# Designing a minibinder for pistachio nucleoredoxin

The target is probable nucleoredoxin 1 isoform X1 from Pistacia vera, possibly a single domain of it.

Target sequence: MVTVTDMIDGVLIRSECLQATVDELEDKIIGLYFASASCPRSQRFTPILVQTYNEIISKDKFEIILVSLDNDEESFHGYFFTMSWLAIPHSNETARHGLKSLYSVQETPHLIILSKEGDVMNSIGHFLVAGFGSLAYPFTKDTIKELKDEEEAQKKNQTLRTILATPS

Starting minibinder: MSEDEFFDELEEYIEELEEELEERDEENEEAELFFQMARNFIRRYRKEFSKDPRLKESFLQYLKEELIDGAKKYFGDDGFEELFEEVI

Here is the predicted structure of the unmutated complex.
Amino acid sequence: MVTVTDMIDGVLIRSECLQATVDELEDKIIGLYFASASCPRSQRFTPILVQTYNEIISKDKFEIILVSLDNDEESFHGYFFTMSWLAIPHSNETARHGLKSLYSVQETPHLIILSKEGDVMNSIGHFLVAGFGSLAYPFTKDTIKELKDEEEAQKKNQTLRTILATPS
Amino acid sequence: MSEDEFFDELEEYIEELEEELEERDEENEEAELFFQMARNFIRRYRKEFSKDPRLKESFLQYLKEELIDGAKKYFGDDGFEELFEEVI
């Protein structure tokens, strides 16, 4: 099975034009973020993801790698400047297109969550970030189940209050 | 209608679709997670994001697009498009 690190030539870039390596991915849950500057939904989601990312990394190990779907490097750099994580160099078309194909990404924004071992934990990370923010970390089935259970408990309390307030 | 009244209507409609999903004979975990995510996004928006003018519009438009797409995907439903047309 091909892993993300095998598809990357060992070179990543960080916001503010600093070069990085795949060593920065060690022992971290990884978010593969597919986005483009020309996509209005990507533009709207990115600030949400930045806020969530900053909250997570203040307490835990987490990294995001931008997989740009922009057609030109200038659009990529302008958009990447608004982010605070890593990216695949835009010139690495093989990795960007290969990852898009490998994970069957059809639309943007899209966030694939990978375990520390590189296995897909879920393919709906953008929904989890939007709905739960940093509480979704570490994005495991157990964590999502706990969030579901908490919501069900709150829903039950609210339903009881509604029943008691309604004459009949 | 006020913004609070609009979001109350969104939450009620989400609840109606969830009840319909629960009464079906087949389970759809992705749809259940989608609706749970939607309610939590609305809750976060009302508590946190509505206070920041720079984020408010982005969050509302993102929510709109996700609700419209999700309801069509899981139910073939156009109800959210109609609700959002009244406000936006």
């Amino acid at each position: 099975m091909v892993t993300v690190t095998d598809m990357i030539d060992g070179v990543l870039i960080r916001s503010e034009c600093l070069q990085a390596t795949v060593d920065e991915l060690e022992d971290k849950i990884i978010g593969l973020y597919f986005a483009s500057a020309s996509c209005p939904r990507s533009q709207r989601f990115t600030p949400i993801l930045v806020q969530t990312y900053n909250e997570i990394i203040s307490k835990d190990k987490f990294e995001i790698i931008l997989v740009s779907l922009d057609n030109d490097e200038e659009s990529f750099h302008g958009y990447f400047f608004t982010m605070s994580w890593l990216a695949i160099p835009h010139s690495n078309e093989t990795a960007r297109h290969g990852l898009k194909s490998l994970y069957s990404v059809q639309e943007t924004p899209h966030l694939i969550i990978l375990s520390k071992e590189g296995d897909v934990m879920n393919s709906i990370g953008h929904f989890l970030v939007a709905g739960f923010g940093s509480l979704a970390y570490p994005f495991t089935k157990d964590t999502i189940k706990e969030l579901k259970d908490e919501e069900e408990a709150q829903k039950k309390n609210q339903t009881l209050r509604t029943i008691l307030a309604t004459p009949s | 209608m006020s913004e609070d009244e609009f979001f109350d209507e969104l939450e009620e409609y989400i609840e109606e679709l969830e009840e319909e999903l629960e009464e079906r004979d087949e389970e759809n975990e992705e749809a259940e997670l989608f609706f749970q995510m939607a309610r939590n996004f609305i809750r976060r928006y009302r508590k946190e994001f509505s206070k920041d003018p720079r984020l408010k519009e982005s969050f509302l438009q993102y929510l709109k697009e996700e609700l419209i797409d999700g309801a069509k995907k899981y139910f073939g439903d156009d109800g959210f498009e109609e609700l959002f047309e009244e406000v936006i």

Every structure and binding outcome here comes from computational prediction rather than measurement.

## The contact faces of helices 2 and 3

We begin with Y62F/E66A in the binder's helix 3, and the predicted effect is negative. In the starting design, Y62 rests against target F45 and A130, while E66 pairs with target R41 and touches F127. The variant loses a hydroxyl and a charge, but its placement is too uncertain to tell us which matters.

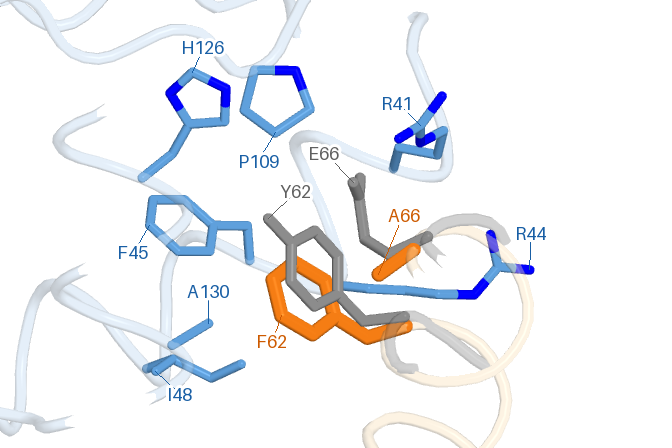
Y62F/E66A laid onto the earlier pose near target R41, F45 and A130, with old side chains gray, new ones orange and target residues blue. These views use one predicted model apiece and draw its polar contacts as dashes; some don't hold up in repeat predictions, and the text doesn't count them.

Next comes Q36N/F41M in helix 2, and the modelled interface improves greatly. Binder Q36 lay against target F132, K148 and E151, whereas N36 only grazes K148. M41 keeps the phenylalanine's contact with target A130 but leaves I48. Elsewhere, binder L33, R44 and L55 gain contacts with target I124, G131 and P47, respectively. Smaller side chains may let the helices settle better, though we cannot credit either alone. This becomes the running best.

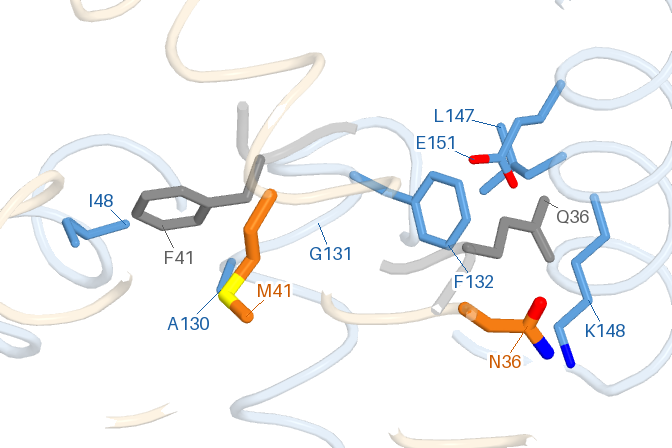
Q36N/F41M beside target I48, A130, F132, K148 and E151.

Step three, N40H/E48R/E65I, ranks far lower. Binder H40 adds target E151 to the asparagine's contacts with G131 and F132, and binder R48 finds a salt bridge to target E55. I65 merely leans on target R41, where the glutamate paired with both R41 and R44. Binder R44 also loses target G131, perhaps crowded by the histidine.

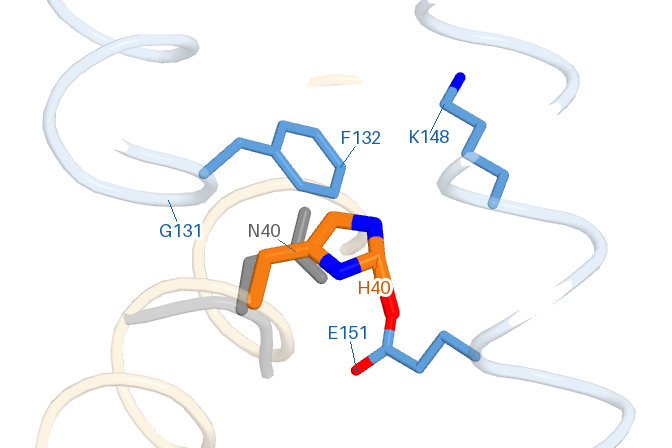
N40H near target G131, F132 and E151.

N40S/F59Y/Y62M is predicted to diminish binding sharply. Binder S40 hydrogen-bonds to the backbone of target G131, and Y59 trades contact with target A130 for a hydrogen bond to Q51. M62 reaches target I48 but gives up R41 and P109. The new polar contacts may not repay these losses, which include binder R44's bond to the target's V129 backbone.

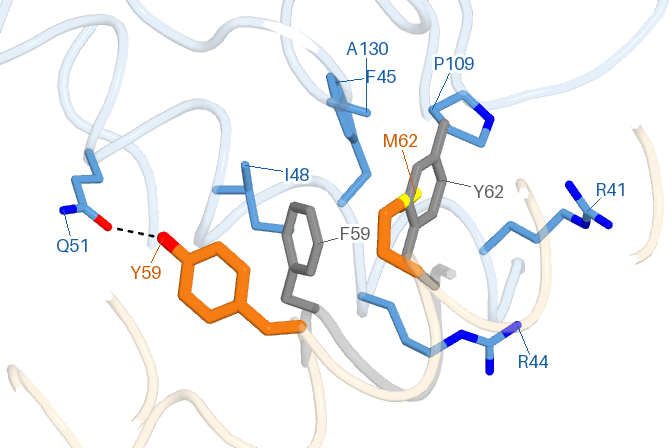
F59Y/Y62M among target F45, I48, Q51, P109 and A130.

## The loop and helix 3

With L55F, in the binder loop before helix 3, the modelled interface deteriorates badly. Both side chains touch target P47 and Q51, but binder S58 loses target R44, and binder E65 loses its salt bridge to target R41. The bulkier ring plausibly nudges the neighbouring helix out of position.

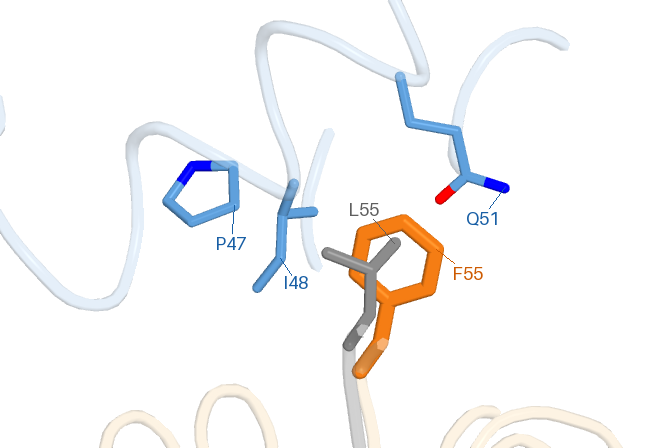
L55F against target P47, I48 and Q51.

For M37W/R54L/S58M, the predicted effect is strongly negative. Binder M37 sat against target F127 and S58 against target R44, while R54 hardly reached target Q51. All three replacements add hydrophobic bulk or remove charge, but no reliable binding arrangement emerges, so the cause stays open.

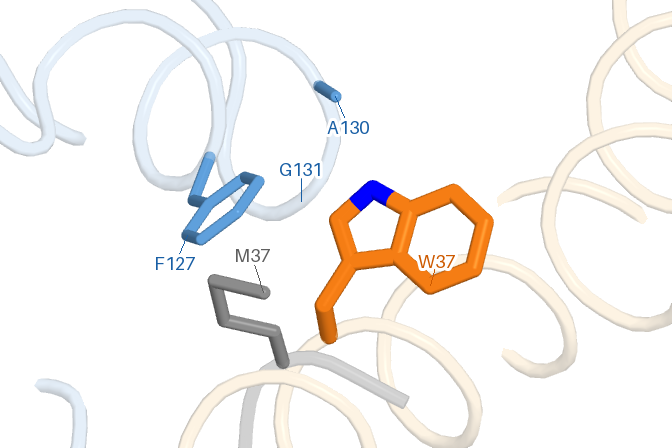
M37W near target F127, A130 and G131.

L55A/E65D/D69I also ranks much lower. Binder A55 no longer holds target P47 and Q51. The shorter D65 pairs only with target R44, and I69 turns a salt bridge with target R41 into simple packing. The loop's grip and the charge pairing are reduced together, and either could matter.

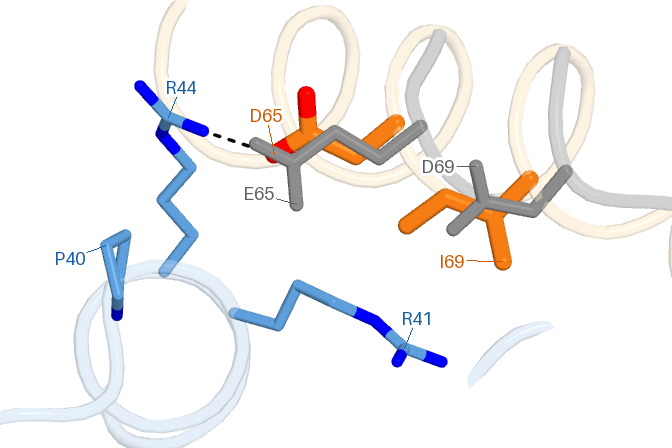
E65D/D69I facing target P40, R41 and R44.

Step eight, L55Y/S58D/E66H, is predicted to be highly deleterious. Binder Y55 still touches target P47 and Q51, and D58 gains a salt bridge to target R44. However, H66 meets target F127 instead of pairing with R41, and binder E65 loses its R41 bridge too. That last loss echoes L55F, suggesting that a ring in the loop again disturbs helix 3.

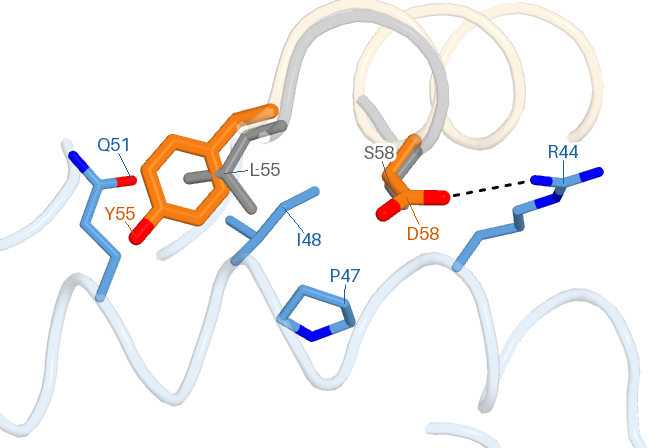
L55Y/S58D beside target R44, P47 and Q51.

Now consider E65A, which is predicted to boost binding. The binder's glutamate formed salt bridges with target R41 and R44, yet the alanine scarcely brushes R41. The contacts do not explain the gain. Possibly those exposed bridges are worth little, while alanine favors the helix and eases repulsion with binder E66 and D69. We carry it into the running best.

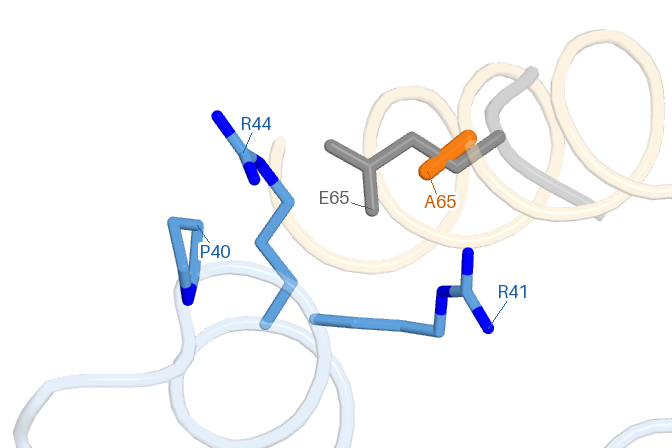
E65A opposite target P40, R41 and R44.

Y62M by itself ranks far lower. The binder's tyrosine spans target R41, F45 and P109, whereas methionine keeps F45 and turns toward I48 and A130. Binder F59 loses target A130, so the flexible chain may be intruding on its neighbour's space. This replacement could therefore account for much of the decline in step four.

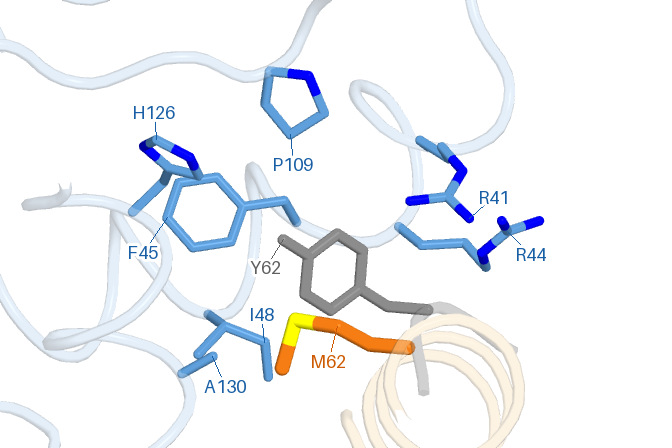
Y62M among target R41, F45, I48, P109 and A130.

## Around target F132 and F45

With N36F/M37V/S58N, the predicted effect is positive. Binder N36 had no lasting contact, but F36 lies against target F132, L147, K148 and E151. V37 keeps target F127 and adds F132. In helix 3, N58 hydrogen-bonds to target R44, which serine only skimmed. Covering the target's aromatic patch is an appealing explanation, although the three contributions are not separated. All three join the running best.

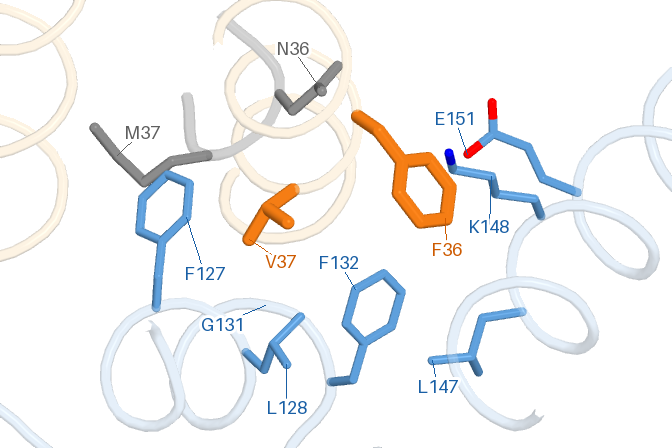
N36F/M37V against target F127, F132, L147, K148 and E151.

Step twelve, L21Y/Y62T, is predicted to diminish binding. Binder position 21, in helix 1, makes no consistent target contact with either side chain. At 62, threonine exchanges the tyrosine's reach across target R41, F45, P109 and A130 for contact with I48.

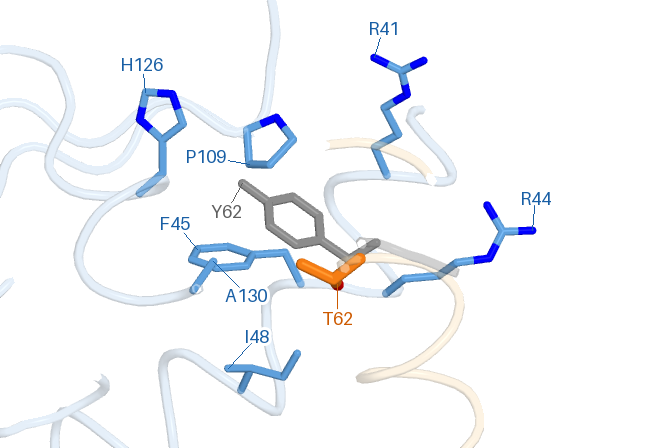
Y62T, from L21Y/Y62T, near target R41, F45, I48 and P109.

Y62T alone is predicted to be neutral, and the running best keeps tyrosine. Threonine makes only glancing contacts with target R44, F45, I48 and A130, while binder N58 gains a possibly compensating hydrogen bond to the target's R44 backbone. The ring thus appears dispensable here. The previous decline points to L21Y, alone or in combination, perhaps acting through the binder's own fold.

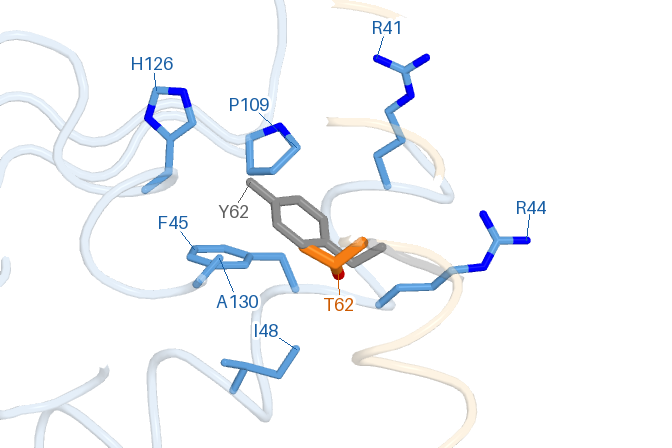
Y62T alone near target R44, F45, I48 and A130.

## The helix 2 arginines and nearby contacts

R43K leaves the ranking essentially unchanged and is not adopted. Either binder side chain forms a salt bridge with target E151, which suggests that a long, positively charged residue suffices.

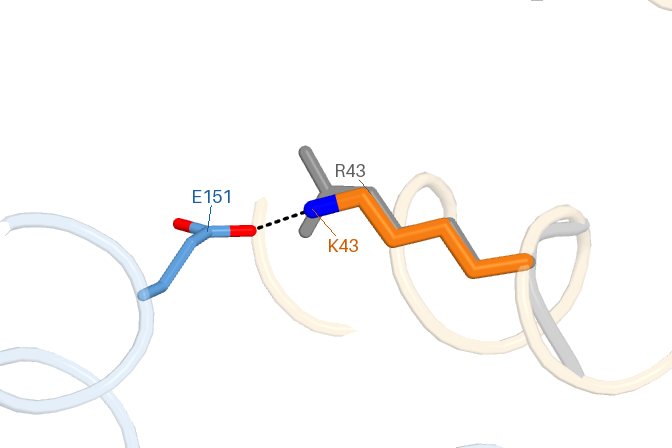
R43K facing target E151.

Under R44A/Y62T, the modelled interface deteriorates severely. Binder R44 hydrogen-bonded to the backbone of target V129 and A130 and lay along G131 and F132. Alanine just grazes A130, and T62 touches target R41. The binder shifts, losing contacts with target I124, P47 and I48. Since Y62T alone is tolerated, the arginine is the likely missing anchor: it can donate several hydrogen bonds to backbone carbonyls, which a methyl group cannot.

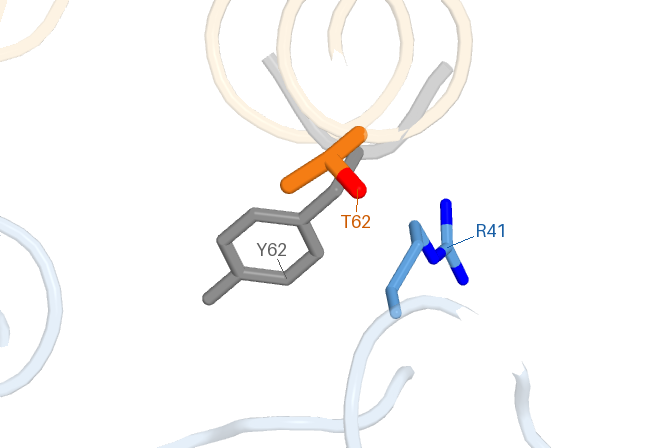
Y62T, from R44A/Y62T, beside target R41, with the old binder laid onto the new pose.

L55D is predicted to be strongly deleterious. The leucine's contacts with target P47 and Q51 disappear, and binder Y62 loses target R41. A short, charged side chain is presumably a poor partner for the nonpolar proline ring.

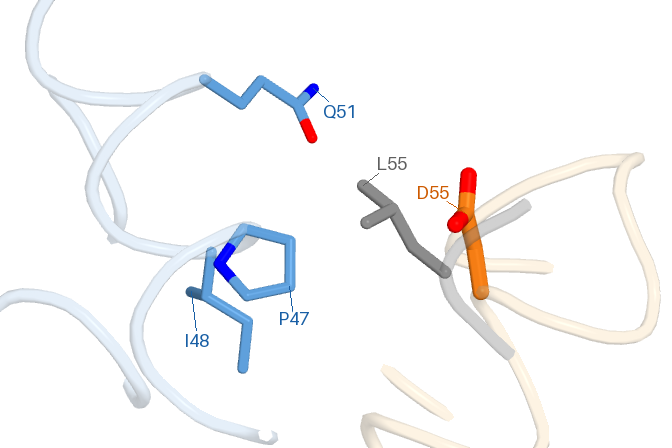
L55D near target P47, I48 and Q51.

V37F/N40D/A65P ranks far lower. Binder F37 adds target L128 and I144 to the valine's contacts. D40 pairs with target K156, abandoning the asparagine's contact with F132 and hydrogen bond to E151. P65 still touches target R41, but proline tends to disrupt helices. The binder moves, and its F36 loses target L147 while its R39 loses target E151. Extra bulk, an acid near E151 or a distorted helix could each contribute.

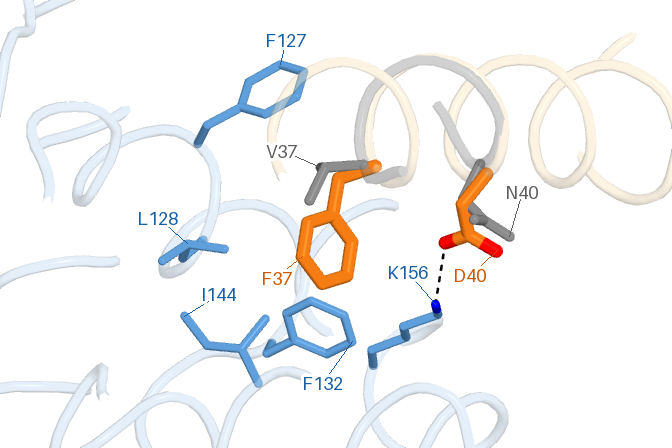
V37F/N40D near target F127, L128, F132, I144 and K156, with the old binder laid onto the new pose.

## What the target asks of a binder

The best design overall comes from step eleven and carries Q36F/M37V/F41M/S58N/E65A. It ranks far higher than the start, with a confidently predicted interface.

Final minibinder: MSEDEFFDELEEYIEELEEELEERDEENEEAELFFFVARNMIRRYRKEFSKDPRLKENFLQYLKAELIDGAKKYFGDDGFEELFEEVI

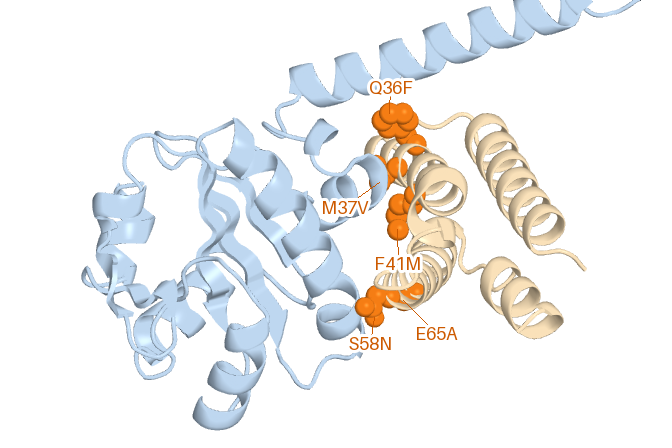
The whole final complex, with the target pale blue, the binder pale orange and side chains that differ from the start as orange spheres.

On binder helix 2, the predictions favor hydrophobic cover for target F127, A130 and F132: an aromatic ring at 36, a compact valine at 37 and methionine at 41, each supported only in combination. Keep binder R44 for the target's V129 and A130 backbone, and either arginine or lysine at 43 for target E151. Every variant that replaces binder N40 ranks lower, though always with other changes.

In the binder's loop, the predictions favor leucine at 55 against target P47, with both phenylalanine and aspartate faring much worse. On helix 3, the best design uses N58 for target R44, F59 for target I48, and acids at 66 and 69 for target R41. At binder 65, alanine is preferred to glutamate despite the lost salt bridges. Position 62 accepts tyrosine or threonine, but methionine is best avoided.

Above all, the predictions favor side chains that fit without displacing their neighbours, and an added hydrogen bond or salt bridge is no guarantee of a higher rank.